Q: What is the target, and where does the binder sit?

A: It is YoaB, a RutC family protein from Bacillariophycidae. The binder, a nanobody, sits on a site made mostly of loops, with part of a helix and a little strand. All structures and outcomes here are computed predictions, assessed at the interface, rather than measurements.

Q: These are the starting sequences, numbered sequentially rather than by an antibody scheme.

Target: MPITRLGTDANPNMASAVVHNGILTTMGVIDVTKDANLEQQAQNILDKIDALLKEGGTDKSKLLTANIWLKDIGRDFAPFNTVWQKWILPDNKPIRACVEANLAFPQLLVEIQVTAAVE

Nanobody: EVQLVESGGGLVQAGDSLRLSCTASGRDLEYDVVAWFRQAPGKEREFVSVIQSVIEIIDYADSVRGRFSISADSAKNTVYLQMNSLKPEDTAVYYCAVRVNDYLFSMKKDSKYDHWGQGTQVTVSS

Structure prediction before any mutation:
Amino acid sequence: MPITRLGTDANPNMASAVVHNGILTTMGVIDVTKDANLEQQAQNILDKIDALLKEGGTDKSKLLTANIWLKDIGRDFAPFNTVWQKWILPDNKPIRACVEANLAFPQLLVEIQVTAAVE
Amino acid sequence: EVQLVESGGGLVQAGDSLRLSCTASGRDLEYDVVAWFRQAPGKEREFVSVIQSVIEIIDYADSVRGRFSISADSAKNTVYLQMNSLKPEDTAVYYCAVRVNDYLFSMKKDSKYDHWGQGTQVTVSS
Repeated sequence: MPITRLGTDANPNMASAVVHNGILTTMGVIDVTKDANLEQQAQNILDKIDALLKEGGTDKSKLLTANIWLKDIGRDFAPFNTVWQKWILPDNKPIRACVEANLAFPQLLVEIQVTAAVE
Repeated sequence: EVQLVESGGGLVQAGDSLRLSCTASGRDLEYDVVAWFRQAPGKEREFVSVIQSVIEIIDYADSVRGRFSISADSAKNTVYLQMNSLKPEDTAVYYCAVRVNDYLFSMKKDSKYDHWGQGTQVTVSS
């Protein structure tokens, strides 16, 4: 099965997404907007995920998995979930893990990686 | 209003160095994707180099890799292009361009950039 790679010219260290065996997997998606709070970073990341899914020939109705890393889960789990719940489709929810982690850059509050089915 | 001002161009001889500067008002370049493009007479505008400072992305066109280096000084809101070992084929108008927080797809396509400077001429004589 061929591997399709999206965004290969965006970052010299990685692709933005890959499609293999009918599954699209994104990179860990982040947002670097200046002074963005958790809700703003989360919304911007979800908009980017929508764009990656569309470019890969799918959409969020076909989400399979989501991994969410929060810098401060005690502070941010509830506000993150508010943004997340508005974005997902209630009848097509992915499975999810949401955990705390130090992220690669100090301004990052959240990072999200998803997989989706591609028909 | 976003304004980008390039400076540092000029007439030099092959083998010389120049340093271009791109200074912005209206945006903080540290958080943007900032690129240099160039356009030689009779040619299409081409990608030269890109930086995104927050996530430490730096890339170059193959034609300049090893000779040019891009860097940023966030305190001065300025991005630099150090051009070493200049060749006559580097002769072009050099443009600074900014793209707001979009690192998902190619950073090398000029149609994806939101704000542009007026350009600075670099002329390299043999």

What happens with Y to W at position 31 in CDR1, plus L to I at position 104 and M to I at position 107 in CDR3?

A: Computed binding goes up, making this the best design so far. Y31 touches only the target's K34, while the larger W31 also covers V32, T33 and Q107. I104 keeps leucine's backbone hydrogen bond to target S16 and its packing against K48 and L52, and adds M27. Residue 107 stays against target A10. Broader packing probably helps, though no single mutation can take the credit.

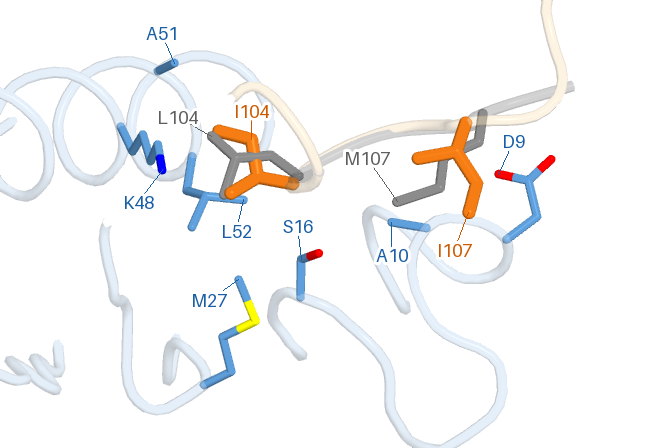
L to I at position 104 and M to I at position 107 near target A10, S16, M27, K48 and L52, with old side chains gray, new ones orange and the target blue. Only one of the repeated predictions is pictured each time, with dashes for its possible hydrogen bonds; the text follows the consensus of the predictions, so the two can differ.

Q: What about I to M at position 55 in CDR2, with I to K at position 107?

A: Predicted binding is weaker, so both are dropped. M55 adds target V32 to its contacts with I30 and F105, and K107 hydrogen-bonds to the backbone of target A10. However, the binder's D28, V54 and N101 each lose a contact, which may outweigh those gains.

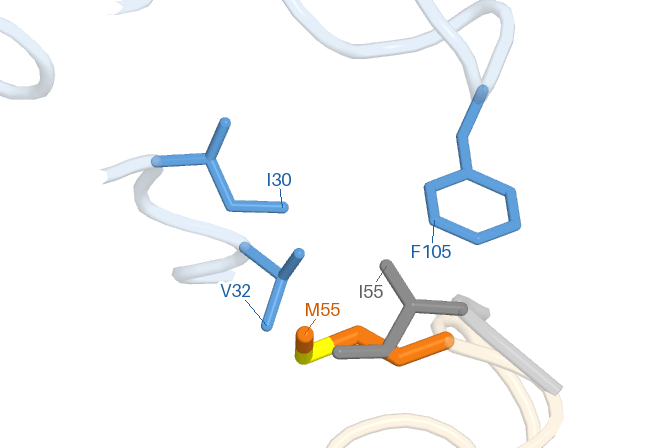
I to M at position 55, with target I30, V32 and F105.

Q: And D to E at position 28 in CDR1?

A: The modelled interaction is essentially unchanged, and D28 stays. Both acids lie against the target's K34 and form a salt bridge with it, so the extra length seems to add nothing.

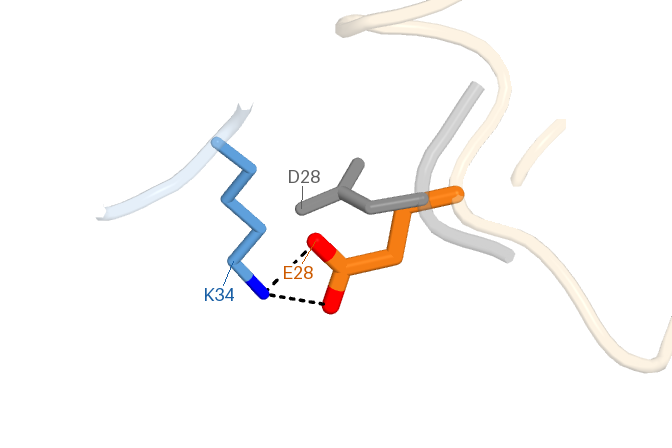
D to E at position 28, with target K34.

Q: How does V to I at position 54 in CDR2 fare?

A: This candidate is expected to be a stronger binder and becomes the best design so far. Isoleucine meets the same target residues, V32 and Q107, and its extra carbon may fill the space better. The binder's I55 also gains target V32 and its D59 gains P12, although D28 loses its packing on K34 and N101 its hydrogen bond to T33.

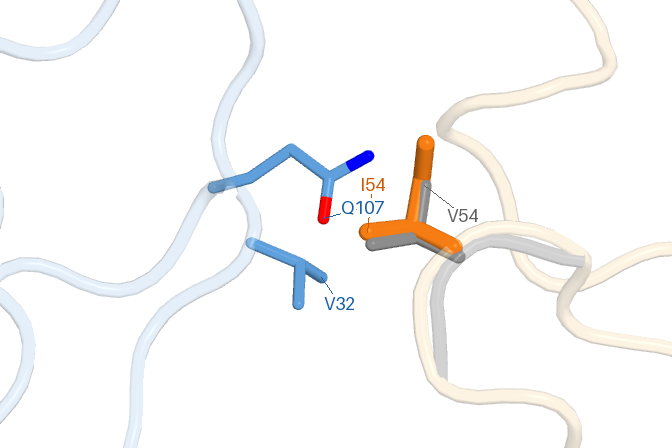
V to I at position 54, with target V32 and Q107.

Q: What about I to V at position 55, F to W at position 105 and I to F at position 107?

A: Computed binding goes down, and none is kept. The shorter V55 loses the target's I30 and V32, touching only its F105. In CDR3, W105 still meets the target helix at A51 and E55 but misses L52. F107 keeps a backbone hydrogen bond that I107 now makes to target D9, and adds packing there. The lost hydrophobic contacts are a plausible cause.

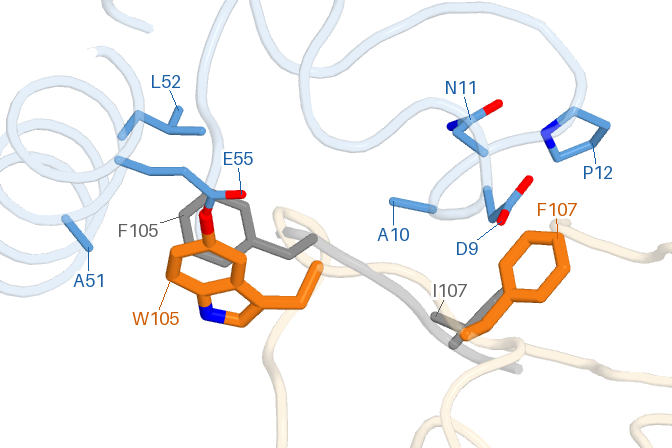
F to W at position 105 and I to F at position 107, with target D9, A10, A51, L52 and E55.

Q: And I to V at position 54, D to V at position 102 and S to E at position 106?

A: Predicted binding is much weaker, and the candidate is set aside. It cannot be placed reliably on the target, so its contacts are unknown. In the best design so far, I54 lies against target V32 and Q107, D102 forms a salt bridge with K48, and S106 hydrogen-bonds to D9. Removing that bridge and putting an acid near D9 could both hurt.

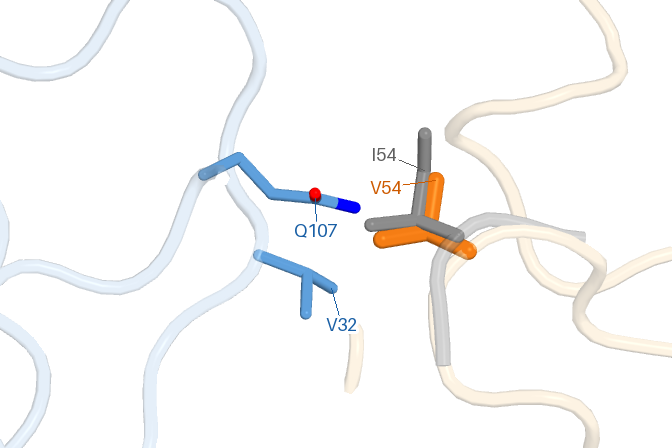
I to V at position 54, with target V32 and Q107.

Q: What does I to D at position 107 do alone?

A: The modelled interaction gets far weaker, so isoleucine stays. Aspartate still touches the target's A10, but the backbone hydrogen bond to D9 disappears. A negative charge probably sits poorly beside that acidic residue.

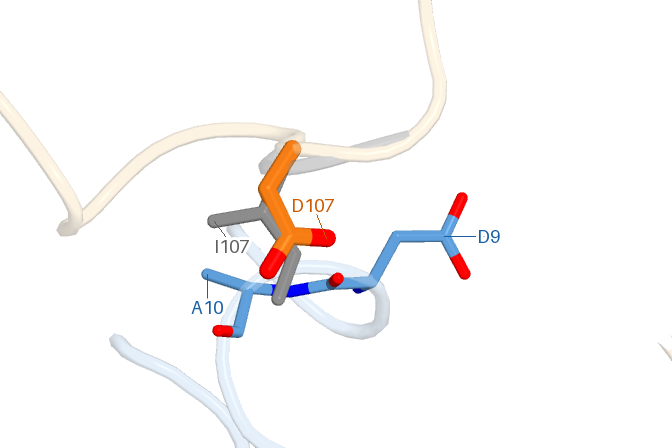
I to D at position 107, with target D9 and A10.

Q: How about I to D at position 54 and I to Y at position 57, both in CDR2?

A: This pair is far inferior by the score and is discarded. The binder shifts: D54 leaves the target's V32 and Q107 and only grazes its F105, while Y57 meets P12 instead of N11. A few contacts form elsewhere, but the binder's I55 loses target I30 and V32. A charge on this hydrophobic patch may be the trouble, though tyrosine could contribute.

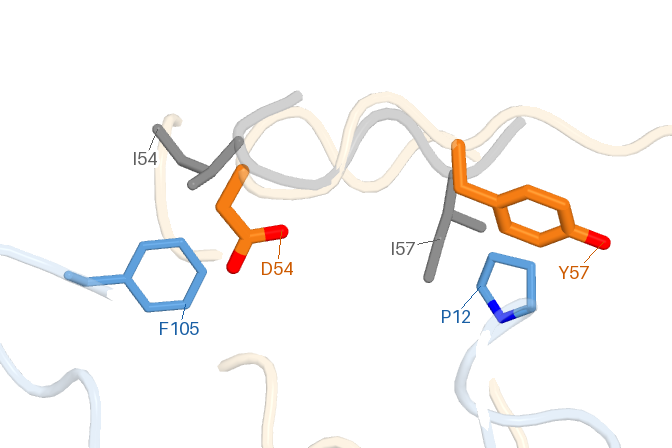
I to D at position 54 and I to Y at position 57 near target P12 and F105, with the old binder laid onto the new pose.

Q: And I to P at position 107?

A: Computed binding drops sharply, and isoleucine is retained. Proline rests against the target's D9 and A10, but it has no amide hydrogen to donate, and the backbone bond to D9 is lost. The binder's S106 loses its bond to D9 too, suggesting that proline disturbs this stretch of CDR3.

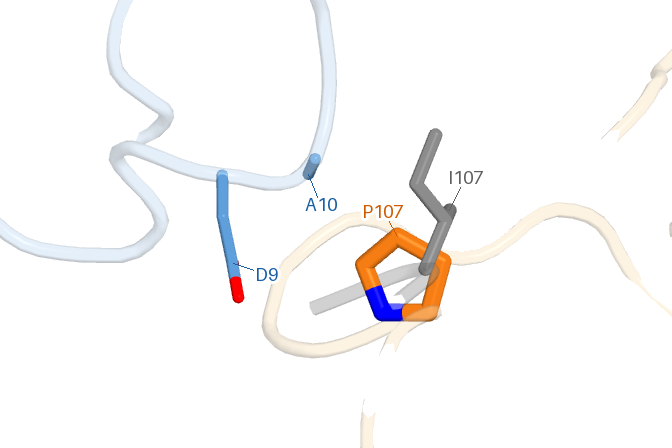
I to P at position 107, with target D9 and A10.

Q: What happens next door, with S to L at position 106?

A: Predicted binding is much weaker, so serine stays. Its hydrogen bond to target D9 goes, and leucine finds no lasting contact. The binder's I107 also loses its backbone bond to D9, and its F105 loses target E55. The bulkier side chain may unsettle the loop.

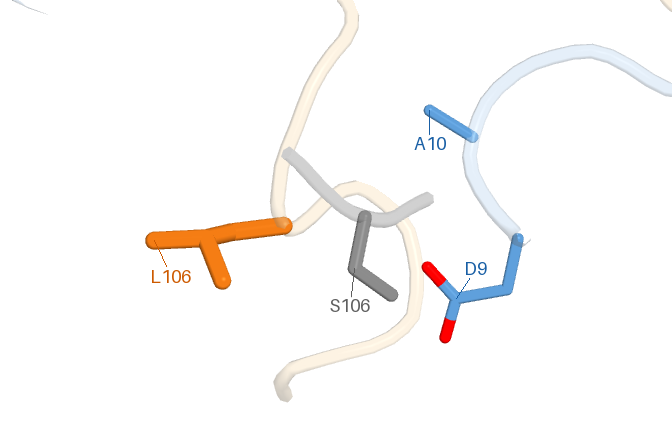
S to L at position 106, with target D9 and A10.

Q: What about W to Y at position 31, N to Y at position 101 and I to G at position 104?

A: The candidate is expected to be a far weaker binder and is not kept. Y31 retains only the target's K34, and residue 101 has no steady contact either way. G104 gives up the bond to target S16 and the packing against M27, K48 and L52. Shrinking two well-packed side chains probably accounts for much of the loss.

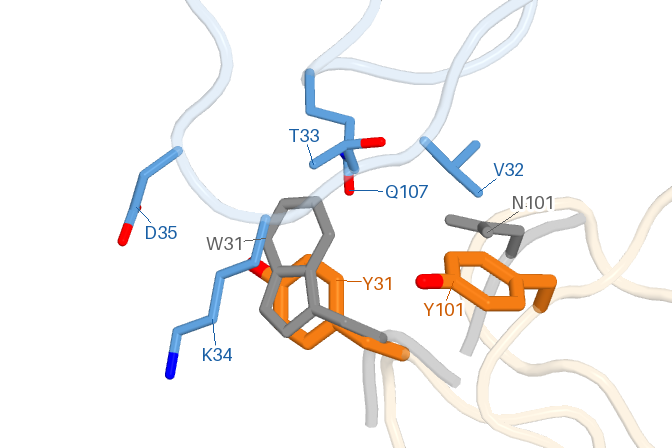
W to Y at position 31 and N to Y at position 101, with target V32, T33, K34 and Q107.

Q: And Q to R at position 52 in CDR2, with Y to P at position 103 in CDR3?

A: The modelled interaction gets stronger, giving a new best design so far. Direct contacts do not explain it. Residue 52 only brushes target V32 either way, and Y103, by now just grazing A10, gives way to a proline with no steady contact. Elsewhere, the binder's D102 gains packing and a hydrogen bond to the backbone at target V32, and I57 gains P12, while I55 loses I30 and S106 its bond to D9. Proline may reshape CDR3 helpfully, but the two mutations cannot be separated.

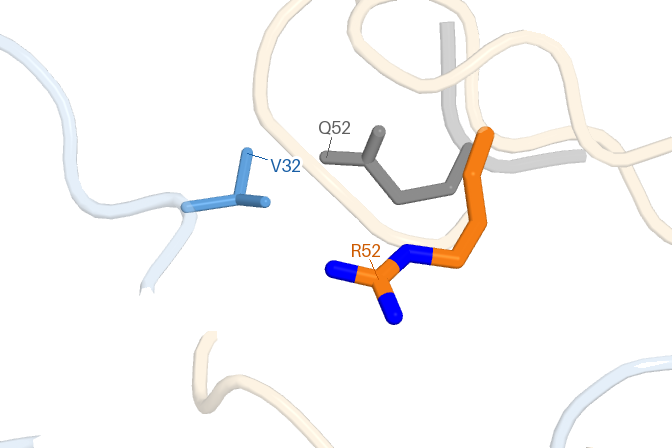
Q to R at position 52, with target V32.

Q: How does I to L at position 107 compare?

A: Computed binding stays about level, and isoleucine remains. Leucine preserves the backbone bond to target D9 and the packing on A10, as suits a similar side chain. The binder's K108 gains a salt bridge with D9, while its I57 loses target P12.

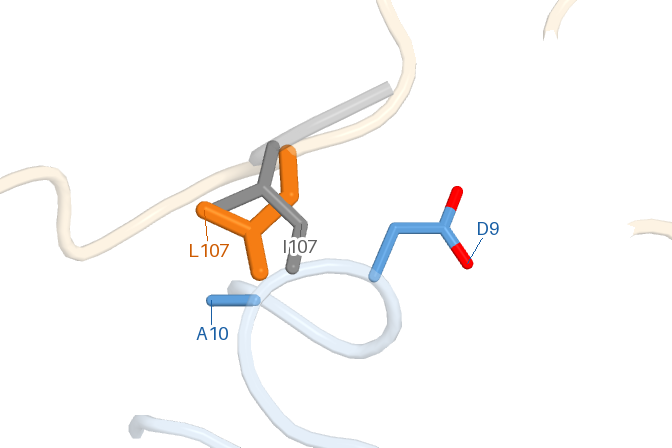
I to L at position 107, with target D9 and A10.

Q: What about D to S at position 28, R to F at position 52 and I to P at position 55?

A: Predicted binding is far weaker, and all three are dropped. No trustworthy pose emerges. Serine cannot keep the salt bridge to target K34, and proline replaces a residue lying against the target's V32 and F105, while R52 has little contact to lose. Which matters most is unclear.

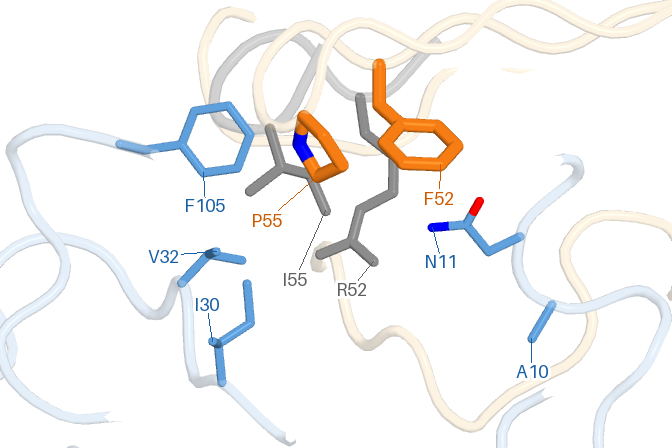
I to P at position 55 and R to F at position 52, with target A10, N11, I30, V32 and F105.

Q: And I to F at position 104?

A: It is inferior by the score, so I104 stays. Phenylalanine keeps the backbone bond to target S16 and the contacts with K48 and L52, but trades M27 for A51. The binder's S106 regains its bond to target D9, yet D102 loses packing on V32 and I57 on P12. The ring may fit this hollow less well than a branched chain.

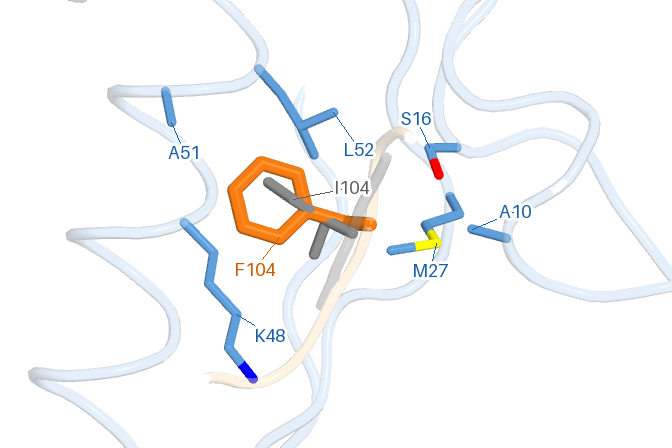
I to F at position 104, with target S16, M27, K48, A51 and L52.

Q: What happens with I to V at position 55, I to L at position 57 and D to N at position 59?

A: Computed binding goes down, and none is carried forward. All three keep their target partners: V32 and F105 for residue 55, N11 and P12 for 57, and P12 for 59. The binder's R52 and I54 even gain contacts, so the contacts leave this decline unexplained.

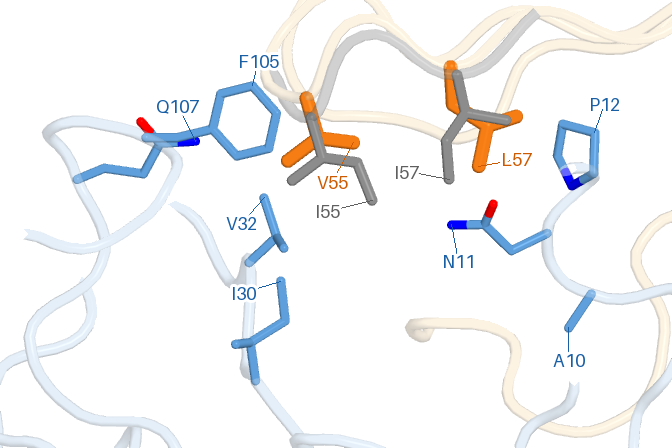
I to V at position 55 and I to L at position 57, with target N11, P12, V32 and F105.

Q: And W to Q at position 31, E to S at position 56 and S to A at position 106?

A: The modelled interaction gets much weaker, and the candidate is discarded. Q31 hydrogen-bonds to the backbone of target V32 but packs only against K34, and S56 loses the target's F105. A106 makes a backbone bond to target D9, while I107 loses its own. The new polar contacts apparently cannot make up for the lost packing.

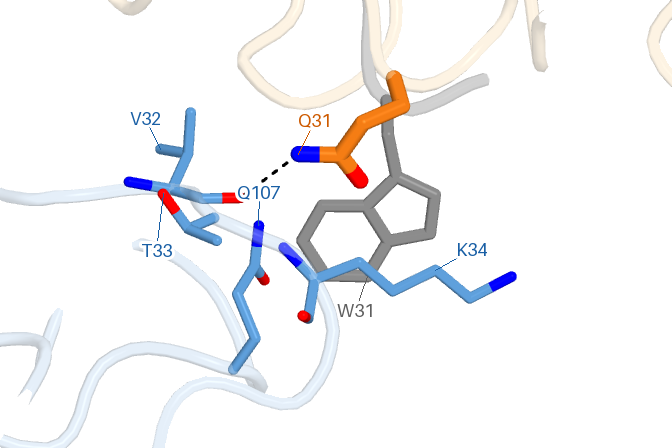
W to Q at position 31, with target V32, T33, K34 and Q107.

Q: Which design comes out best overall?

A: The one carrying W31, R52, I54, P103, I104 and I107. Its predicted binding is far stronger than the starting design's, and its interface is modelled with confidence.

Its sequence is: EVQLVESGGGLVQAGDSLRLSCTASGRDLEWDVVAWFRQAPGKEREFVSVIRSIIEIIDYADSVRGRFSISADSAKNTVYLQMNSLKPEDTAVYYCAVRVNDPIFSIKKDSKYDHWGQGTQVTVSS

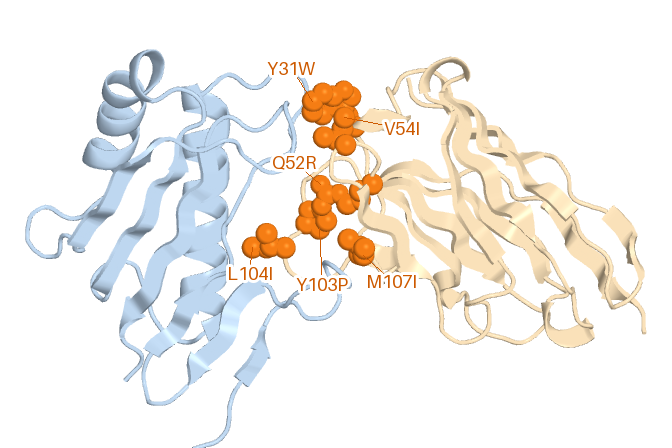
The whole final complex, with the target pale blue, the binder pale orange and side chains that differ from the start as orange spheres.

Q: What does this target want from a binder?

A: The predictions favor broad hydrophobic packing with a few polar anchors. Around the target's V32, they favor a large aromatic at binder position 31 and isoleucines at 54 and 55. Against the target helix, they favor isoleucine at 104, which also reaches M27 and bonds through its backbone to S16, and phenylalanine at 105. Beside target D9 and A10, they favor serine at 106 and isoleucine or leucine at 107, with the latter position's backbone bond to D9 intact. Acids at binder positions 28 and 102 pair with target K34 and K48, and either D or E serves at 28.

The clearest things to avoid are aspartate or proline at 107, leucine at 106 and phenylalanine at 104. The predictions also lean against a charge at 54 and smaller side chains at 31, 55 and 104, though that evidence comes from combined mutations.